Student: The target is a bacteriocin immunity protein from Lactobacillus, and the binder is a nanobody.

Target sequence: MARKKKFPKGKSMIGVGALNELKPQNDNFVIKVRSLIDANPEVMANQTIMKFLELALFRANEGEPVNEVAKTLDDELSGYLVKNGFKAPKGVQGLQRELKQYTEVL

Starting nanobody: QVQLQESGGGLVQAGGSLRLSCAASGYTDGIFIMGWYRQAPGKEREFVAAIVWTGLIAYADSVKGRFTISRDNAKNTVYLQMNSLKPEDTAVYYCAALLDDDDGTSYWGQGTQVTVSS

The predicted pose of the binder on its target:
Amino acid sequence: MARKKKFPKGKSMIGVGALNELKPQNDNFVIKVRSLIDANPEVMANQTIMKFLELALFRANEGEPVNEVAKTLDDELSGYLVKNGFKAPKGVQGLQRELKQYTEVL
Amino acid sequence: QVQLQESGGGLVQAGGSLRLSCAASGYTDGIFIMGWYRQAPGKEREFVAAIVWTGLIAYADSVKGRFTISRDNAKNTVYLQMNSLKPEDTAVYYCAALLDDDDGTSYWGQGTQVTVSS
Repeated sequence: MARKKKFPKGKSMIGVGALNELKPQNDNFVIKVRSLIDANPEVMANQTIMKFLELALFRANEGEPVNEVAKTLDDELSGYLVKNGFKAPKGVQGLQRELKQYTEVL
Repeated sequence: QVQLQESGGGLVQAGGSLRLSCAASGYTDGIFIMGWYRQAPGKEREFVAAIVWTGLIAYADSVKGRFTISRDNAKNTVYLQMNSLKPEDTAVYYCAALLDDDDGTSYWGQGTQVTVSS
């Protein structure tokens, strides 16, 4: 399990102790999602997909459990696929495959 | 090569019911999504219902509460129970499957006619 040693700014107070290192799994998730966006211009150009991704990034940065954030994002992307006849920007199914590692952490 | 075989279409009176089946065969990778689309004469093909590998189920707004999609994993078969049918549901219904691969490969059945008379 890879861990992040620091966060840009300590904002999430979970009620106890040193808080700058409380969400390394969330930081890994945020990096993965941002990397997808940076690598795939078609994703960035799609307003519906970007809304799902930005909400997921926001929830992860607010400290929500990453397994729940990843599950919700996966459901939203799957819903997009079915409503659009299995057409989605390049990279979307690859992200969904990566999301499984976050939903199956337990 | 994946093959999808639809069955269960036919002629029914408004308010009636039909159950469509779609059996998938010939695949070596997992199927990520299976679902139903329909196309009425002179219209574009439209989404009806789908079930995702994870168990997520989605419906078009026009069929919510009337149609139910289900899956029999032992037979790799998906069903569409269509209740309270309306003449507007008249269409060719297509089964479709999206494979769990990097290319997003999809397969489509040949379609089954559903005709709802008033």

How does it sit?

Tutor: The structures and changes in binding are all computed, not measured. Numbering runs sequentially along each chain, without an antibody scheme. The binder's Ile33, Phe47, Ala50, Ala96, Leu98 and Ser106 cover a largely hydrophobic patch formed by the target's Leu81, Val82, Lys83 and Phe86, and framework Tyr37 hydrogen-bonds to Val82's backbone. CDR2 lies against the target's Asp75 and Ser78, while CDR3's Asp100 and Asp102 form salt bridges with its Arg97.

Student: Ile33, in CDR1, packs on the target's Leu81, Val82 and Phe86. Does I33M give better predicted affinity than the parent, our best design so far?

Tutor: No, about equal. Methionine keeps Leu81 and Phe86 but lets go of Val82. Its flexible hydrophobic chain seems an adequate substitute, but the parent stays.

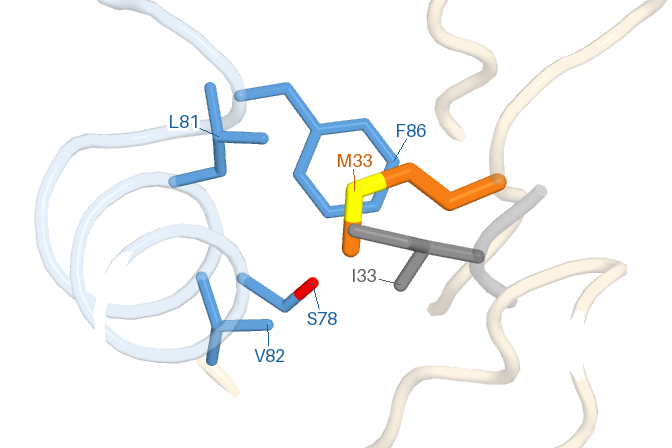
I33M, with the old side chain gray, the new one orange, and the target's Ser78, Leu81, Val82 and Phe86 blue. These views use one predicted model apiece and draw its polar contacts as dashes; some don't hold up in repeat predictions, and the text doesn't count them.

Student: CDR3's Leu98 rests against the target's Leu81, Phe86 and Gln93. How would L98V fare?

Tutor: Likely far worse than the parent. No reliable binding arrangement emerges, so I can only infer that the shorter valine fails to reach across the patch.

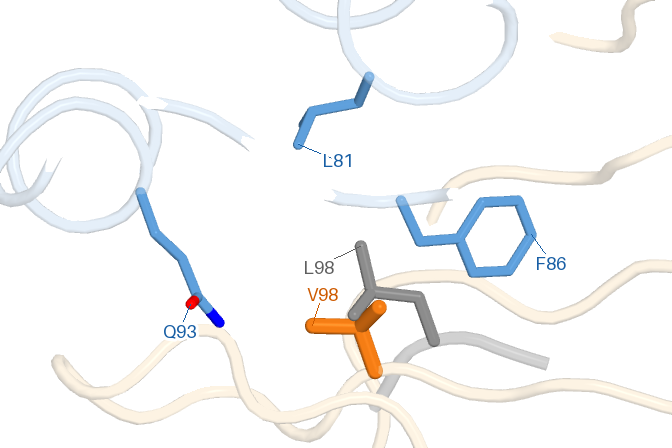
L98V beside the target's Leu81, Phe86 and Gln93.

Student: Back to Ile33 on that patch. Might I33P be expected to bind more poorly?

Tutor: Yes, far poorer binding is expected, and the binder's placement becomes uncertain. Proline has less reach and no backbone NH, so it may disturb both the packing and the loop.

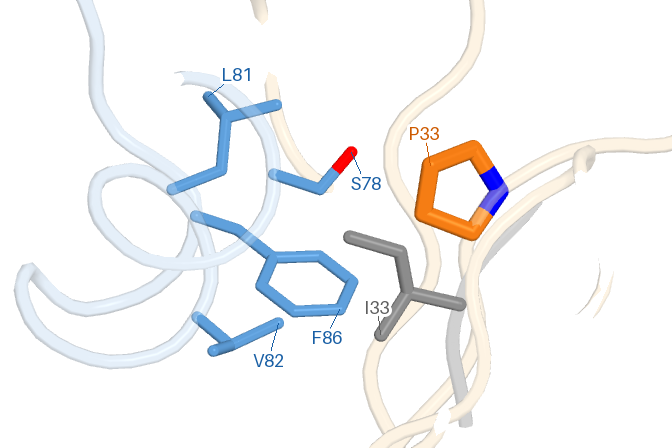
I33P with the target's Ser78, Leu81, Val82 and Phe86.

Student: And I33V at the same contact: stronger or weaker?

Tutor: Weaker, by prediction, with no dependable model of the complex. Valine keeps isoleucine's branching but is a carbon shorter, which suggests that reach matters here.

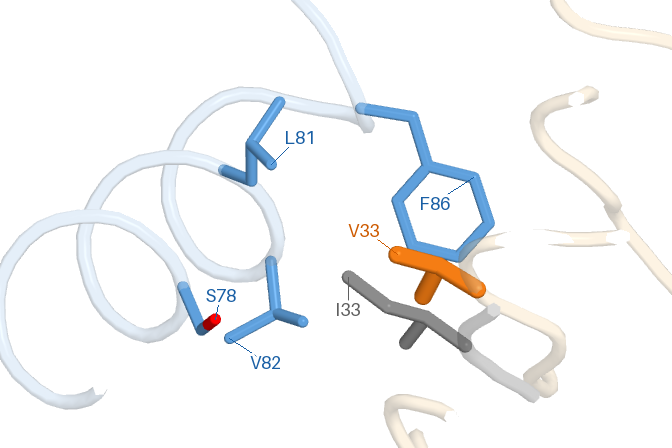
I33V near the target's Ser78, Leu81, Val82 and Phe86.

Student: Ala96, in CDR3, touches the target's Phe86. Does A96Y improve predicted affinity?

Tutor: No, it is far poorer, and the binder finds no convincing position. Alanine already reaches Phe86, so there is probably no room for a tyrosine ring.

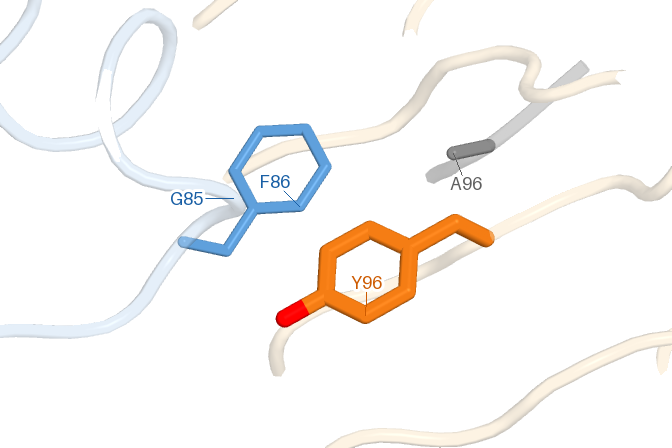
A96Y beside the target's Gly85 and Phe86.

Student: CDR2's Leu56 lies against the target's Asp75. How would the binder do with L56N?

Tutor: Likely on par with the parent. Asparagine hydrogen-bonds to Asp75, but that may only repay the lost packing and the cost of shedding water.

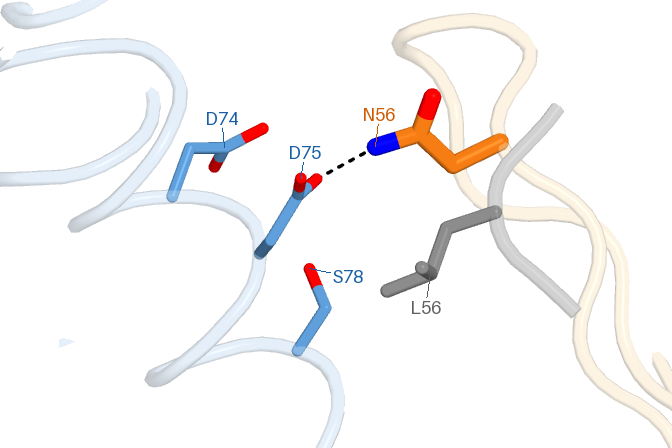
L56N with the target's Asp74, Asp75 and Ser78.

Student: Nearby, Val52 packs on the target's Ser78. Should we expect V52H to bind more poorly?

Tutor: Yes, poorer binding is expected. The modelled arrangement is unreliable, but a larger, polar ring may fit badly where valine sat against the helix.

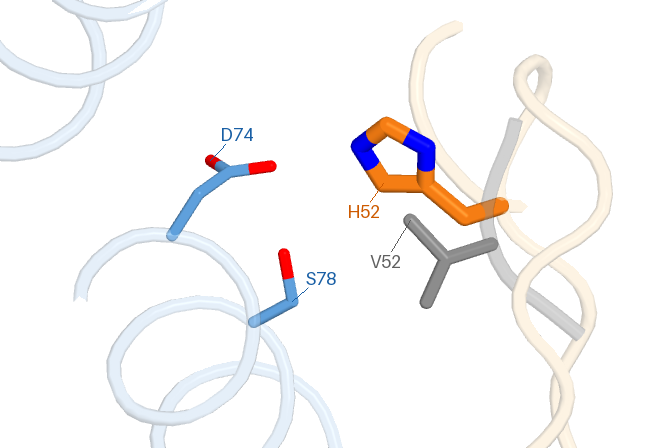
V52H near the target's Asp74 and Ser78.

Student: CDR3's Asp103 has no steady contact with the target. Would you call D103E a stronger or weaker binder?

Tutor: Stronger, in the prediction. Glutamate makes no lasting contact either, but the binder's Asp100 gains a salt bridge with the target's Lys100. The effect may be indirect, through how the loop settles. This variant becomes the parent.

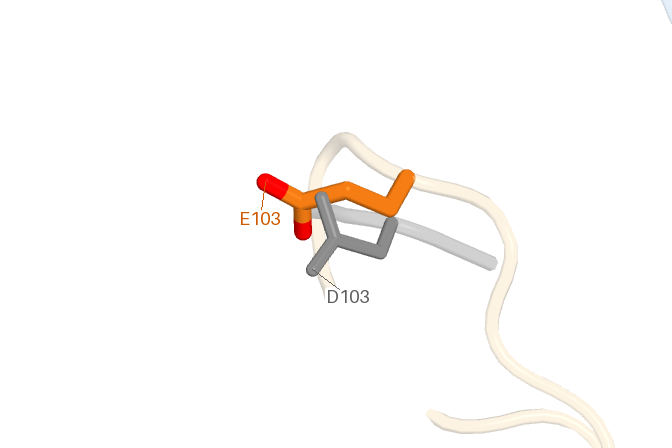
D103E, with no target residue close enough to draw.

Student: CDR1's Phe32 leans on the target's Gln96. Does F32K give better computed affinity?

Tutor: Yes, better. Lysine hydrogen-bonds to the target's Gln93 and Gln96 and packs on Gln93. The binder's Asp101 gains a backbone hydrogen bond to Gln93, while Val52 leaves Ser78. A long hydrogen-bond donor probably suits these amides better than an aromatic ring does. F32K joins D103E in the parent.

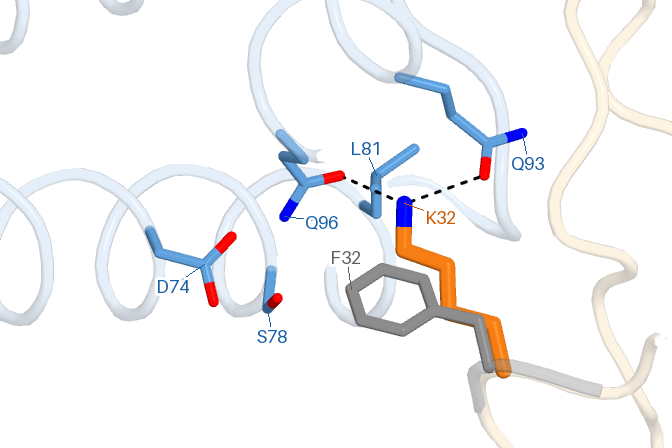
F32K with the target's Asp74, Ser78, Leu81, Gln93 and Gln96.

Student: Ile33 still touches Leu81, Val82 and Phe86. How would I33M fare on this parent?

Tutor: Likely on par with it. Methionine trades the target's Val82 for Ser78, and the binder's Val52 regains Ser78 too. The packing seems to shift without improving, so isoleucine stays.

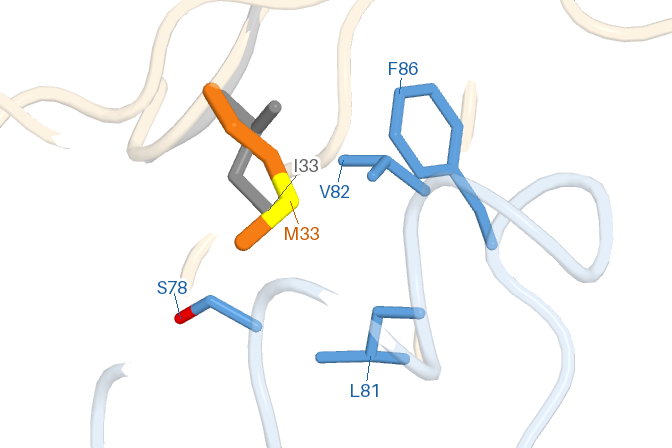
I33M among the target's Ser78, Leu81, Val82 and Phe86.

Student: CDR2's Thr54 only grazes the target's Asp74. Might T54A bind more poorly?

Tutor: No, predicted binding is similar. Alanine just brushes the target's Lys71 instead, so this edge position probably contributes little.

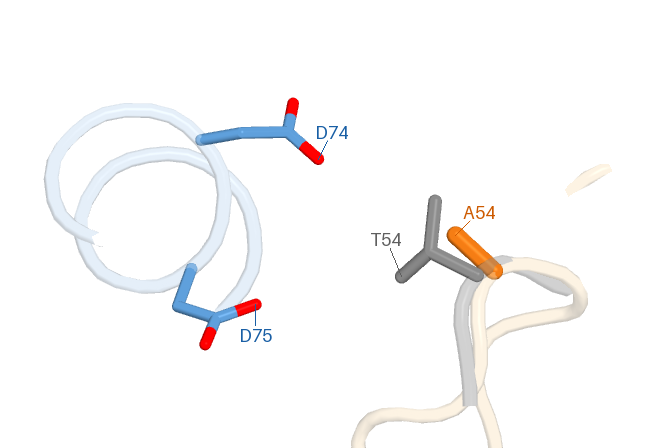
T54A near the target's Asp74 and Asp75.

Student: Ala58, also in CDR2, hardly reaches the target's Val82. Is A58F stronger or weaker?

Tutor: Stronger, as modelled. The ring lies on the target's Ser78, Gly79 and Val82. Glycine has no side chain, so it probably leaves a flat stretch of helix for a ring to cover. Ile33 loses Leu81, and the binder's Asp100 stops packing on Arg97, yet the balance is favorable. A58F is carried forward.

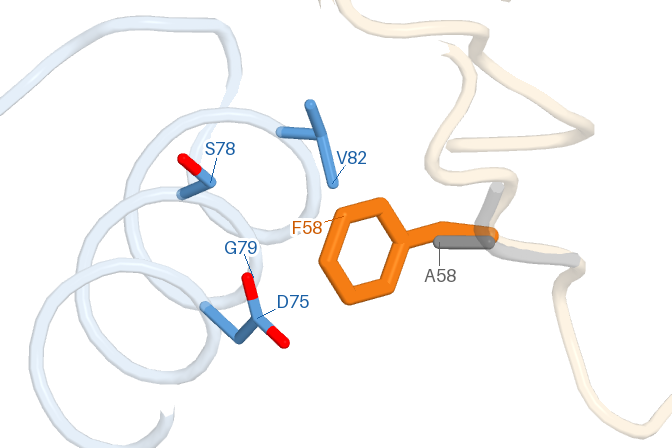
A58F with the target's Asp75, Ser78, Gly79 and Val82.

Student: With Phe58 covering Ser78, Gly79 and Val82, does F58N raise predicted affinity?

Tutor: No, it lowers it. Asparagine retains only Val82, which supports the idea that broad nonpolar coverage is what helps here.

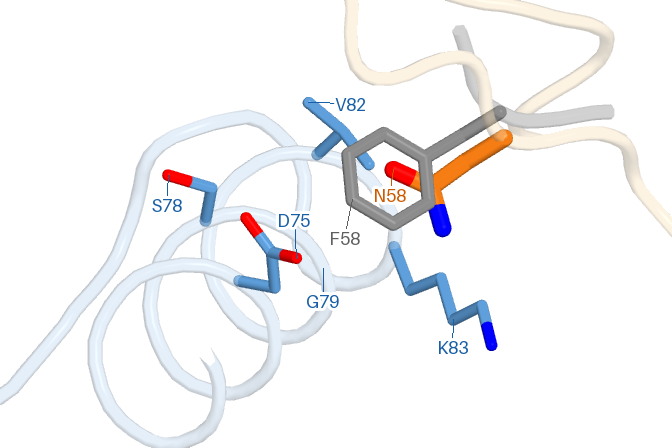
F58N with the target's Asp75, Ser78, Gly79, Val82 and Lys83.

Student: Its CDR2 neighbor Ile57 makes no consistent target contact. How would I57L fare?

Tutor: Likely level with the parent. Leucine stays clear of the target too, so this conservative mutation presumably changes little.

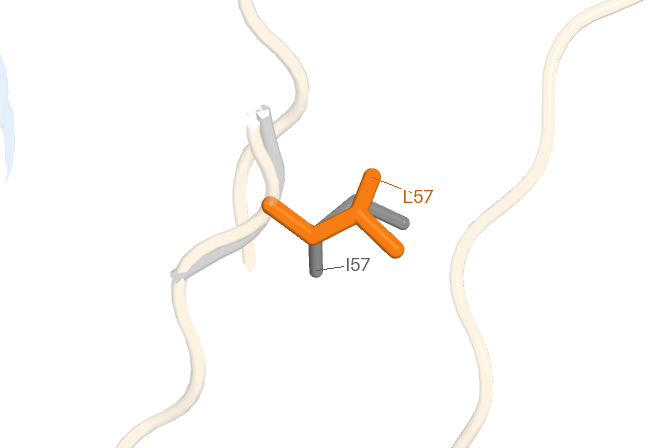
I57L, with no target residue near enough to show.

Student: Leu56 still rests on the target's Asp75. Might L56Q be expected to weaken binding?

Tutor: No, binding should be similar. Glutamine both packs on Asp75 and hydrogen-bonds to it. As with asparagine, the new bond brings no clear gain, perhaps because water serves Asp75 equally well.

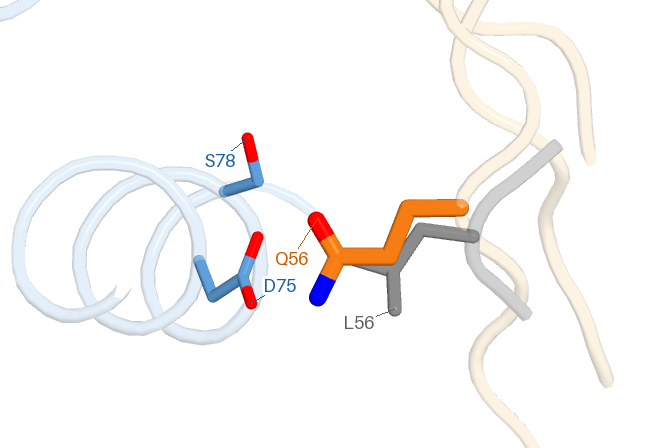
L56Q beside the target's Asp75 and Ser78.

Student: CDR3's Asp101 hydrogen-bonds through its backbone to the target's Gln93. Is D101N stronger or weaker?

Tutor: Neither; the prediction is comparable. That bond survives, and the binder's Trp108 now touches the target's Gly85. A backbone contact probably has little need of the side chain's charge.

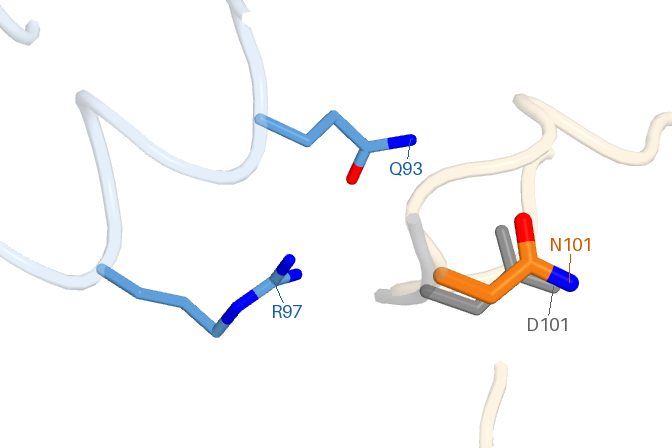
D101N with the target's Gln93 and Arg97.

Student: The binder's Ala97, in CDR3, makes only glancing contact with the target's Phe86. Does A97G improve computed affinity?

Tutor: No, it is about equal. Glycine skims Phe86 as well, so the methyl group seems to add little.

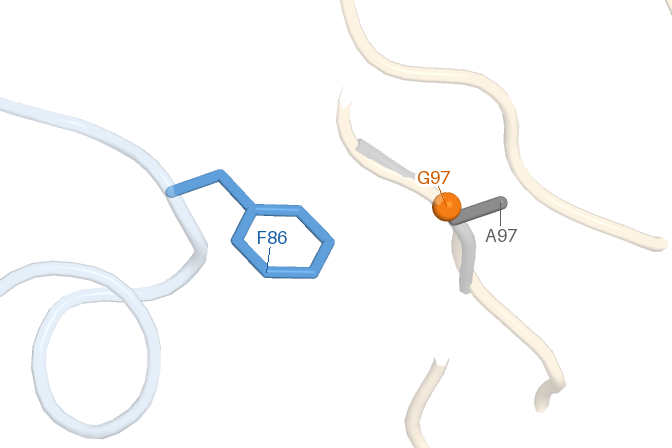
A97G beside the target's Phe86.

Student: Ile33 now packs on the target's Val82 and Phe86. How would I33L fare?

Tutor: Likely worse than the parent. Leucine keeps both contacts, but the binder's Leu98 loses Leu81, and Leu99 and Asp101 lose their backbone hydrogen bonds to Gln93, although Asp100 gains one to Arg97. Leucine's different branching may nudge CDR3 aside in a way that flexible methionine avoids.

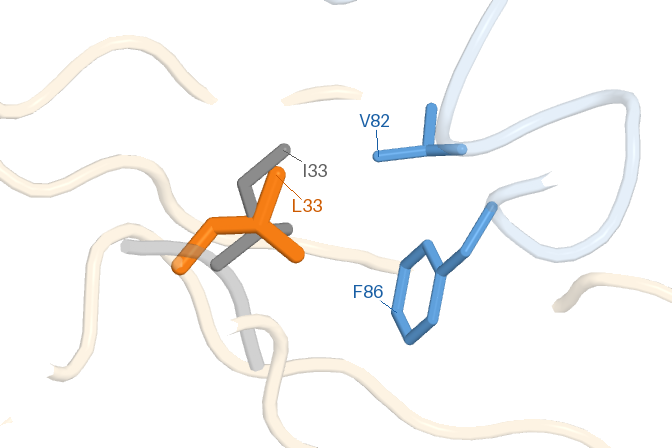
I33L with the target's Val82 and Phe86.

Student: Which design comes out best overall?

Tutor: The one carrying F32K+A58F+D103E. It is predicted to bind far better than the start, with a confidently modelled interface.

Final sequence: QVQLQESGGGLVQAGGSLRLSCAASGYTDGIKIMGWYRQAPGKEREFVAAIVWTGLIFYADSVKGRFTISRDNAKNTVYLQMNSLKPEDTAVYYCAALLDDDEGTSYWGQGTQVTVSS

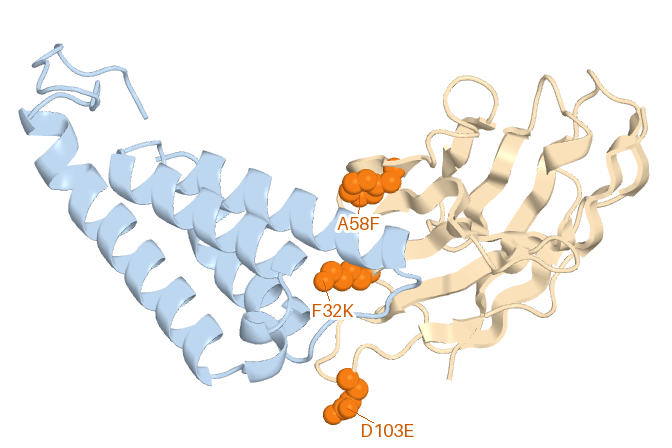
The whole final complex, with the target pale blue, the binder pale orange, and side chains that differ from the start as orange spheres.

Student: So what does this target want from a binder?

Tutor: The predictions favor closely fitted hydrophobic side chains over the target's Leu81, Val82 and Phe86: isoleucine or methionine at binder position 33, leucine at 98 and a small alanine at 96. Framework Tyr37 and Phe47 also sit there, though neither is varied. An aromatic ring at 58 suits the helix around the target's Gly79.

On the polar side, they favor lysine at 32 for the target's Gln93 and Gln96, and an acidic CDR3, with Asp100 and Asp102 facing the target's Arg97 and Lys100. Glutamate at 103 appears to help indirectly. Binder positions 54, 56, 57, 97 and 101 tolerate the mutations tried, without gain.

They disfavor shortening Leu98, putting proline, valine or leucine at 33, adding tyrosine's bulk at 96 or histidine's at 52, and exchanging the ring at 58 for a small polar side chain.